Side-chain swaps in a minibinder against a DUF6457 domain-containing protein

The binder covers a largely helical, mostly nonpolar surface on its target, a DUF6457 domain-containing protein from Propionibacteriaceae. Aromatic and aliphatic side chains make up much of this surface, alongside glycine, proline and a few charged residues. The 75-residue minibinder meets it with three helices. All structures and binding outcomes described here are computed predictions, not measurements.

Target sequence: MTEDRSGWRPFIERACQAVGIEPDLIDEDIALELAARVAREGERPMAPVATFILGLAVGSGKGDVDDLKAKIESVA

Starting binder sequence: SQTKKELLKEFEETAEVLIKMAMEFNPKMSEKEIREFADSLKEVFIEFLKEHDEGGEEEMYLLLTLFGRVFLAKA

Each step makes one or more swaps in the baseline, the best design up to that point, and is compared with it. Swaps always refer to binder positions.

Step 1. L66I is predicted to be strongly favorable for binding. In helix 3 of the binder, Leu66 rests against target Cys16, whereas Ile66 also reaches target Ile26. Further packing appears between binder Leu41, Tyr61 and Val70 and target Ala15, Thr51 and Val19, respectively. The two isomers are similarly nonpolar, so the gain probably reflects a better fit of shape. L66I enters the baseline.

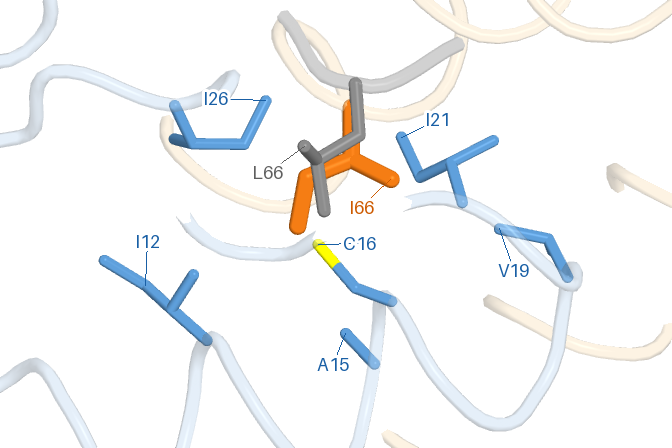
L66I near target Cys16, Val19, Ile21 and Ile26, with the old side chain in gray, the new one in orange and target residues in blue. Here and below, any dashes link polar atoms that lie close in one sampled model; some don't hold up in repeat predictions, and the text doesn't count them.

Step 2. The T65S variant is modelled to bind the target about as tightly as the baseline. Binder Thr65, in helix 3, touches target Ala31 and Thr51 and hydrogen-bonds to the backbone of the latter. Serine keeps both interactions with Thr51 but gives up Ala31, and binder Tyr61 stops packing against Thr51. The threonine methyl group thus seems to contribute little. Thr65 is retained.

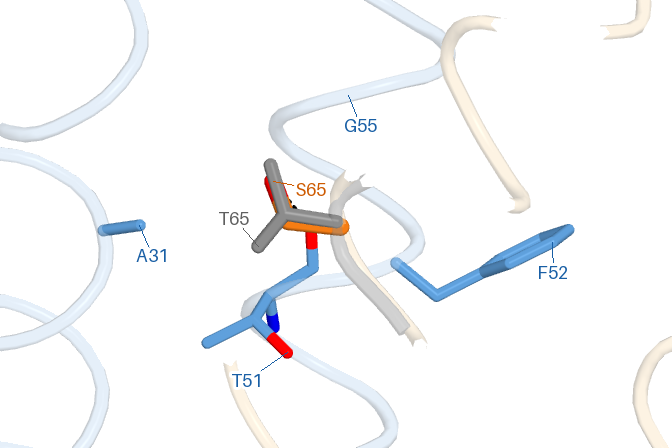
T65S beside target Ala31, Thr51, Phe52 and Gly55.

Step 3. Predicted binding with F37Y+L62T worsens. In helix 2, binder Tyr37 meets target Val19 as phenylalanine does. In helix 3, binder Leu62 lies among target Trp8, Phe11, Ile12, Glu28 and Leu32, but the smaller, more polar threonine reaches only Trp8 and Ile12. This thinner packing is the likelier cause, although neither swap is tested alone. Both are dropped.

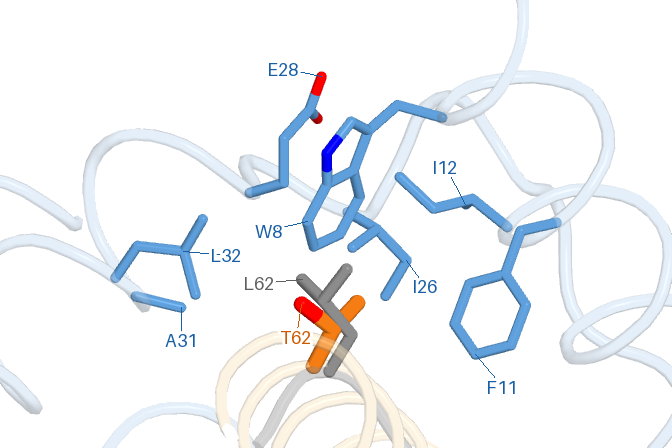
L62T among target Trp8, Phe11, Ile12, Glu28 and Leu32.

Step 4. Carrying T65I, the binder is expected to bind much like the baseline. Isoleucine lacks the hydroxyl that bonds to the backbone of target Thr51 and, in a shifted pose, lies against target Ile30, Ala31, Leu34 and Phe52. Binder Glu10 gains a salt bridge to target Arg44 and contact with Pro45, while binder Leu18, Glu58 and Glu59 part from target Phe52, Leu32 and Trp8, respectively. These changes may offset one another. The baseline stands.

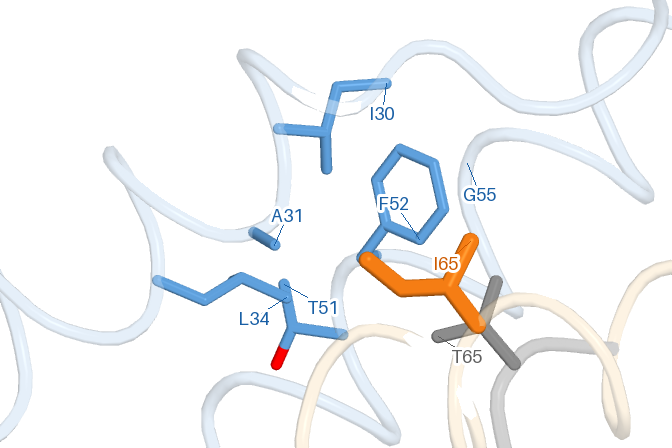
T65I with target Ile30, Ala31, Leu34, Thr51 and Phe52.

Step 5. Should Y61I+I66M be made, recognition of the target is predicted to deteriorate sharply. In the baseline's helix 3, Tyr61 spans target Leu32, Ala35, Ala47, Pro48 and Thr51, and binder Ile66 meets target Cys16 and Ile26. The variant cannot be placed reliably, so its contacts are unknown. Losing the broad ring could be costly, as could exchanging isoleucine for flexible methionine, but the effects cannot be separated. Neither swap is kept.

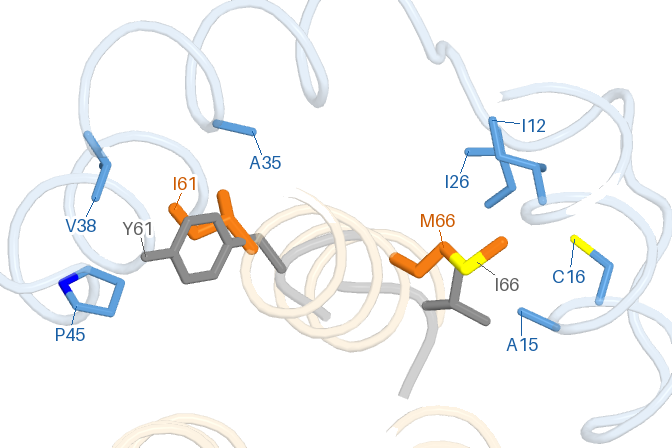
Y61I+I66M with target Ile12, Cys16, Ile26, Ala35 and Pro45.

Step 6. If F25K+K74R goes ahead, the baseline is expected to be roughly matched as a binder. Binder Phe25, in helix 1, leans on target Leu56, and binder Lys74, in helix 3, hydrogen-bonds to the backbone of target Gly20. Neither replacement engages the target consistently, which suggests that both original contacts are dispensable. The pair is not carried forward.

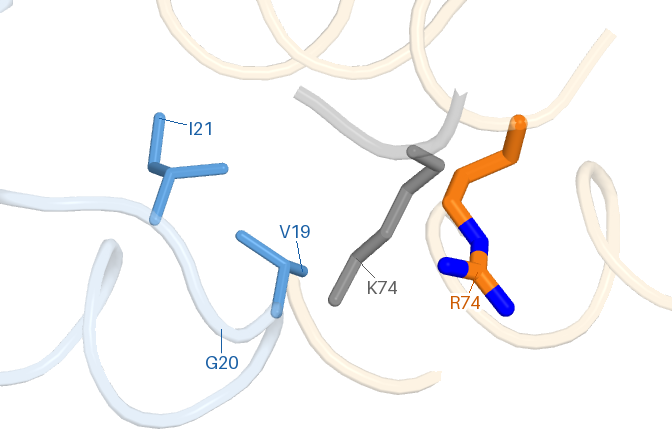
K74R near target Val19, Gly20 and Ile21.

Step 7. L18F+L41W is computed to be strongly unfavorable for binding. Binder Leu18, in helix 1, contacts target Phe52, while binder Leu41, in helix 2, contacts target Ala15 and Val19. With aromatic rings at both positions, no dependable arrangement of the complex emerges. The added bulk may crowd the interface or the binder's own core, and either swap could be responsible. Both leucines stay.

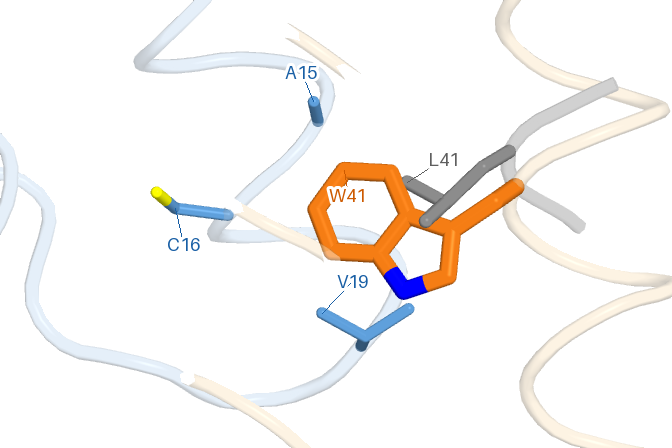
L41W beside target Ala15, Cys16 and Val19.

Step 8. The complex between the target and the E51D variant is predicted to be about as tight as that of the baseline. Binder Glu51, in helix 2, forms a salt bridge with target Arg14. Aspartate carries the same charge on a shorter side chain and makes no lasting contact. The bridge apparently adds little, as is common for ion pairs that compete with water. Glu51 remains.

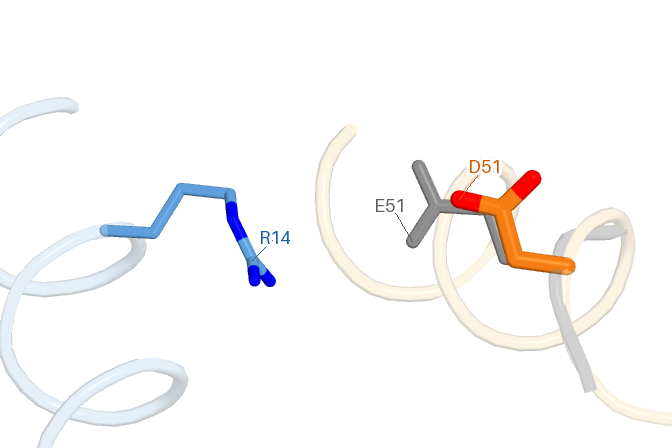
E51D and target Arg14.

Step 9. Modelled binding with T14F+L62A worsens greatly. In helix 1, binder Thr14 touches target Pro48, whereas phenylalanine meets target Met46 and Val49. Binder Ala62 keeps target Trp8 and Leu32 and adds Ala31, but loses Phe11, Ile12 and Glu28. The binder also shifts, separating its Leu41 from target Ala15 and Val19 and its Tyr61 from target Leu32. As in step 3, a smaller residue at position 62 plausibly leaves a gap, though the accompanying swap may contribute. Both swaps are set aside.

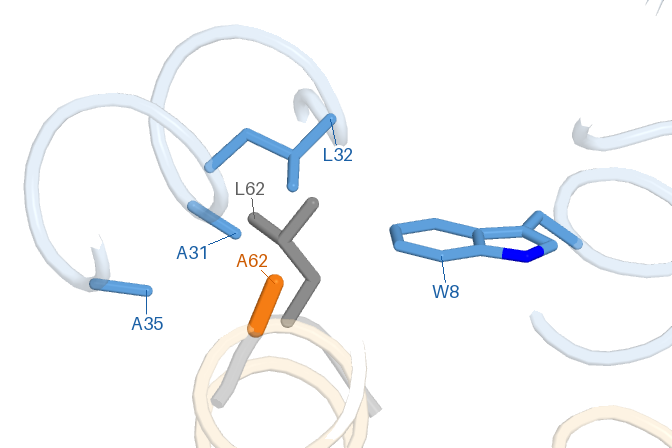
L62A near target Trp8, Ala31, Leu32 and Ala35, with the old binder superimposed on the new pose.

Step 10. Carrying E58F, the binder is predicted to bind worse than the baseline. At this helix 3 position, glutamate and phenylalanine both lie against target Trp8 and Leu32. Binder Ile66 gains target Ile12, but binder Tyr61 and Val70 lose packing with target Thr51 and Ile21, and binder Lys74 loses its hydrogen bond. The ring finds no new partner and may disturb the seating of the helix. Glu58 is kept.

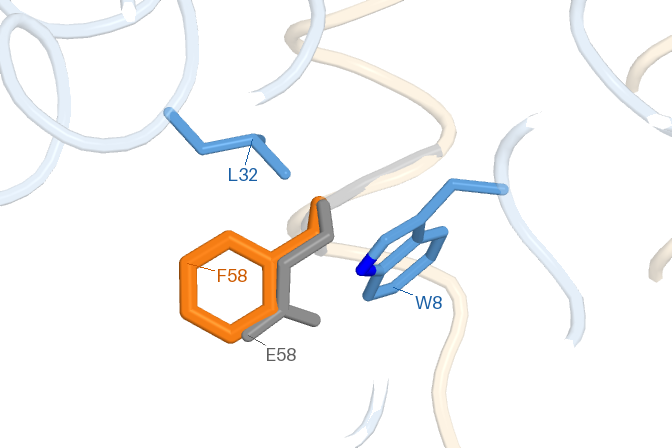
E58F against target Trp8 and Leu32.

Step 11. Should F48W be made, recognition of the target is expected to continue essentially unaltered. Binder Phe48, in helix 2, rests on target Phe11, and tryptophan does the same. The site appears to accommodate the larger ring without drawing any benefit from it. The baseline keeps Phe48.

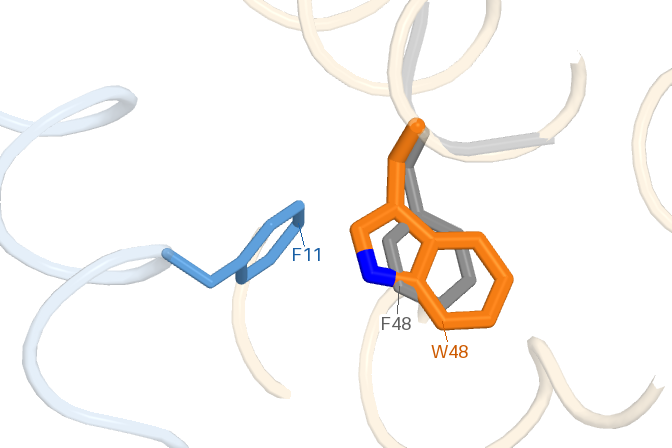
F48W next to target Phe11.

Step 12. If L63W goes ahead, the baseline is predicted to be by far the better binder. Binder Leu63, in helix 3, sits against target Phe11, which tryptophan only grazes. Binder Ile66 picks up target Ile12, but binder Glu59, Arg69 and Lys74 lose their interactions with target Trp8, Gly59 and Gly20, respectively. The indole is probably too large for the space that leucine occupies. The swap is discarded.

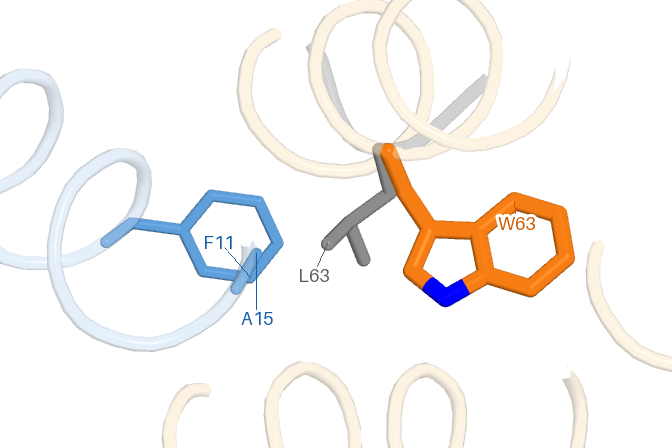
L63W near target Phe11 and Ala15.

Step 13. E59D is modelled as strongly unfavorable for binding. Binder Glu59, in helix 3, lies along target Trp8 and Phe11. The variant's placement is too uncertain for contacts to explain the result. Aspartate may hold its charge too close to these aromatic rings, and its lower helix propensity could also matter. The baseline is unchanged.

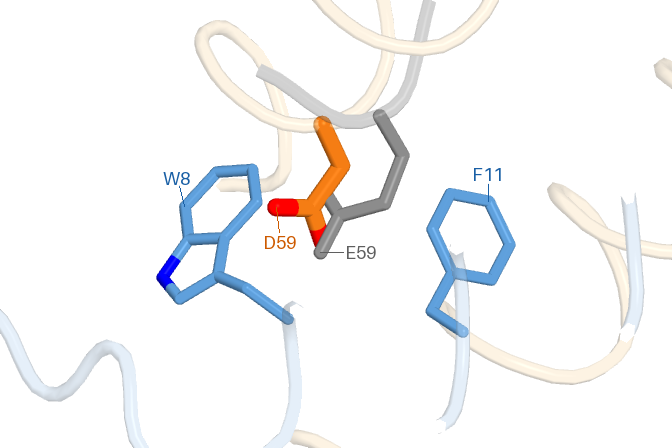
E59D beside target Trp8 and Phe11.

Step 14. The complex between the target and the E59A+L64F variant is predicted to be tighter than that of the baseline. In helix 3, binder Ala59 still touches target Trp8 and Phe11, and binder Phe64 adds target Phe52 to leucine's contact with Pro48. Binder Phe48 gains target Trp8, while binder Tyr61 loses packing against target Thr51. Removing a charge from a nonpolar patch and pairing aromatic rings could each help, but their shares are unresolved. Both swaps join the baseline.

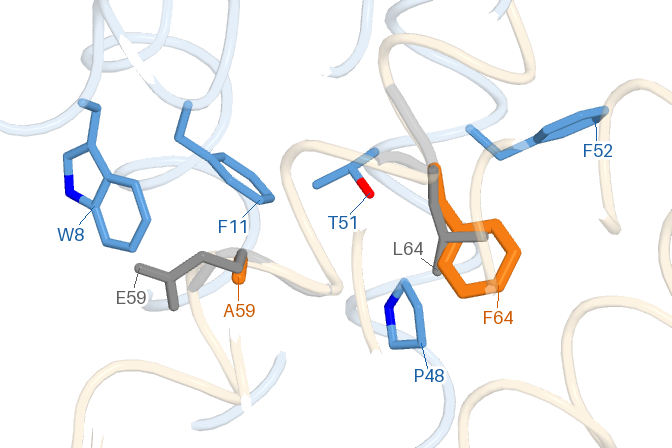
E59A+L64F with target Trp8, Phe11, Pro48 and Phe52.

Step 15. Predicted binding with Q2M holds. Binder Gln2, in a loop at the N terminus, only brushes target Arg44, and methionine has no persistent partner on the target. A position so peripheral presumably has little influence on the interface. Gln2 stays.

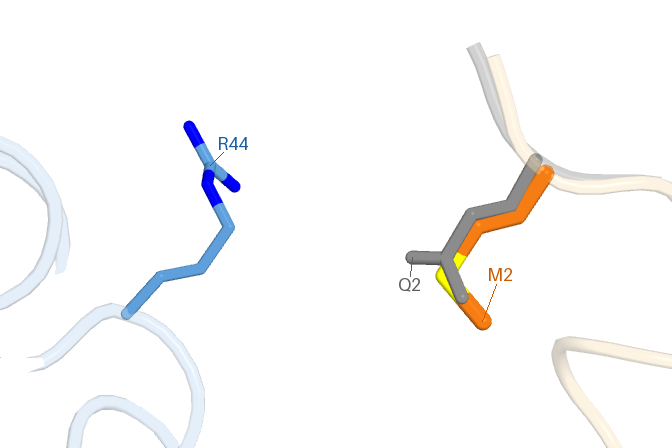
Q2M and target Arg44.

Step 16. Carrying L72A, the binder is computed to bind far better than the baseline. Near the end of helix 3, binder Leu72 contacts target Leu56, Gly59 and Ser60, and alanine retains Leu56 and Gly59. Binder Thr65 gains a hydrogen bond to the backbone of target Gly55, binder Arg69 exchanges target Ile26 for Ile21, and binder Phe71 leaves target Phe52. A methyl side chain may let the helix settle closer to this glycine-bearing stretch of the target. L72A is carried forward.

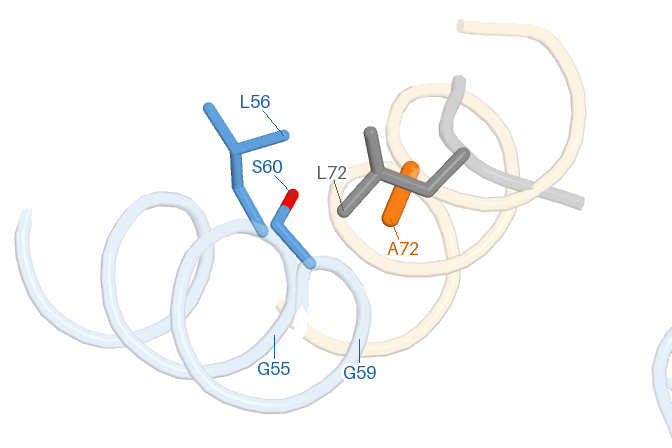
L72A facing target Gly55, Leu56, Gly59 and Ser60.

Step 17. Should F64M+V70E be made, recognition of the target is expected to deteriorate. In helix 3, binder Met64 preserves the contacts with target Pro48 and Phe52, while binder Glu70 keeps target Ile21 but loses Val19. Binder Met60 gains target Pro48, and binder Arg69 regains target Ile26 but loses Val58 and a hydrogen bond to the Leu25 backbone. A charge beside aliphatic residues, the missing aromatic ring, or both may account for the decline. Neither swap is adopted.

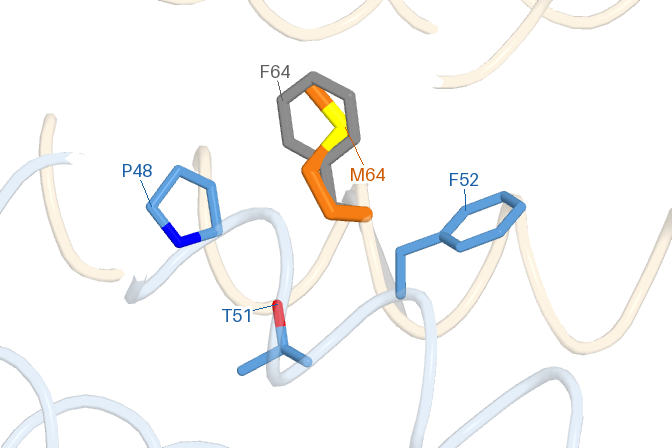
F64M near target Pro48, Thr51 and Phe52.

The best design of the series is the baseline from step 16. It carries E59A+L64F+I at position 66 in place of leucine, together with L72A, and is predicted to bind far better than the starting binder.

Final binder sequence: SQTKKELLKEFEETAEVLIKMAMEFNPKMSEKEIREFADSLKEVFIEFLKEHDEGGEEAMYLLFTIFGRVFAAKA

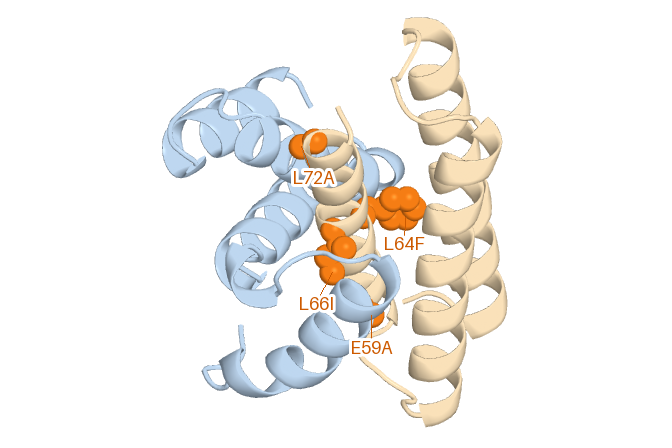
The whole final complex, with the target in pale blue, the binder in pale orange and the side chains that differ from the start as orange spheres.

The predictions favor a closely fitted, mostly nonpolar helix 3, supported by helices 1 and 2. The clearest preferences, each isolated by a single swap, are binder Ile66 against target Cys16 and Ile26, and binder Ala72 against target Leu56 and Gly59. Binder Ala59 and Phe64 are favored as a pair, the first beside target Trp8 and Phe11 and the second over target Pro48 and Phe52. Evidence from paired swaps, which is less direct, supports keeping the binder's broad Tyr61 ring, the full bulk of Leu62, a nonpolar Val70 and leucines at positions 18 and 41.

Predicted binding changes little with the swaps tried at binder positions 2, 25, 48, 51, 65 and 74, even where a salt bridge or hydrogen bond is lost. The predictions argue against phenylalanine at binder position 58, aspartate at 59 and tryptophan at 63 and, more tentatively, against small residues at 62 or a negative charge at 70. Overall, they favor matching the size and shape of each nonpolar side chain to its site over simply adding hydrophobic bulk.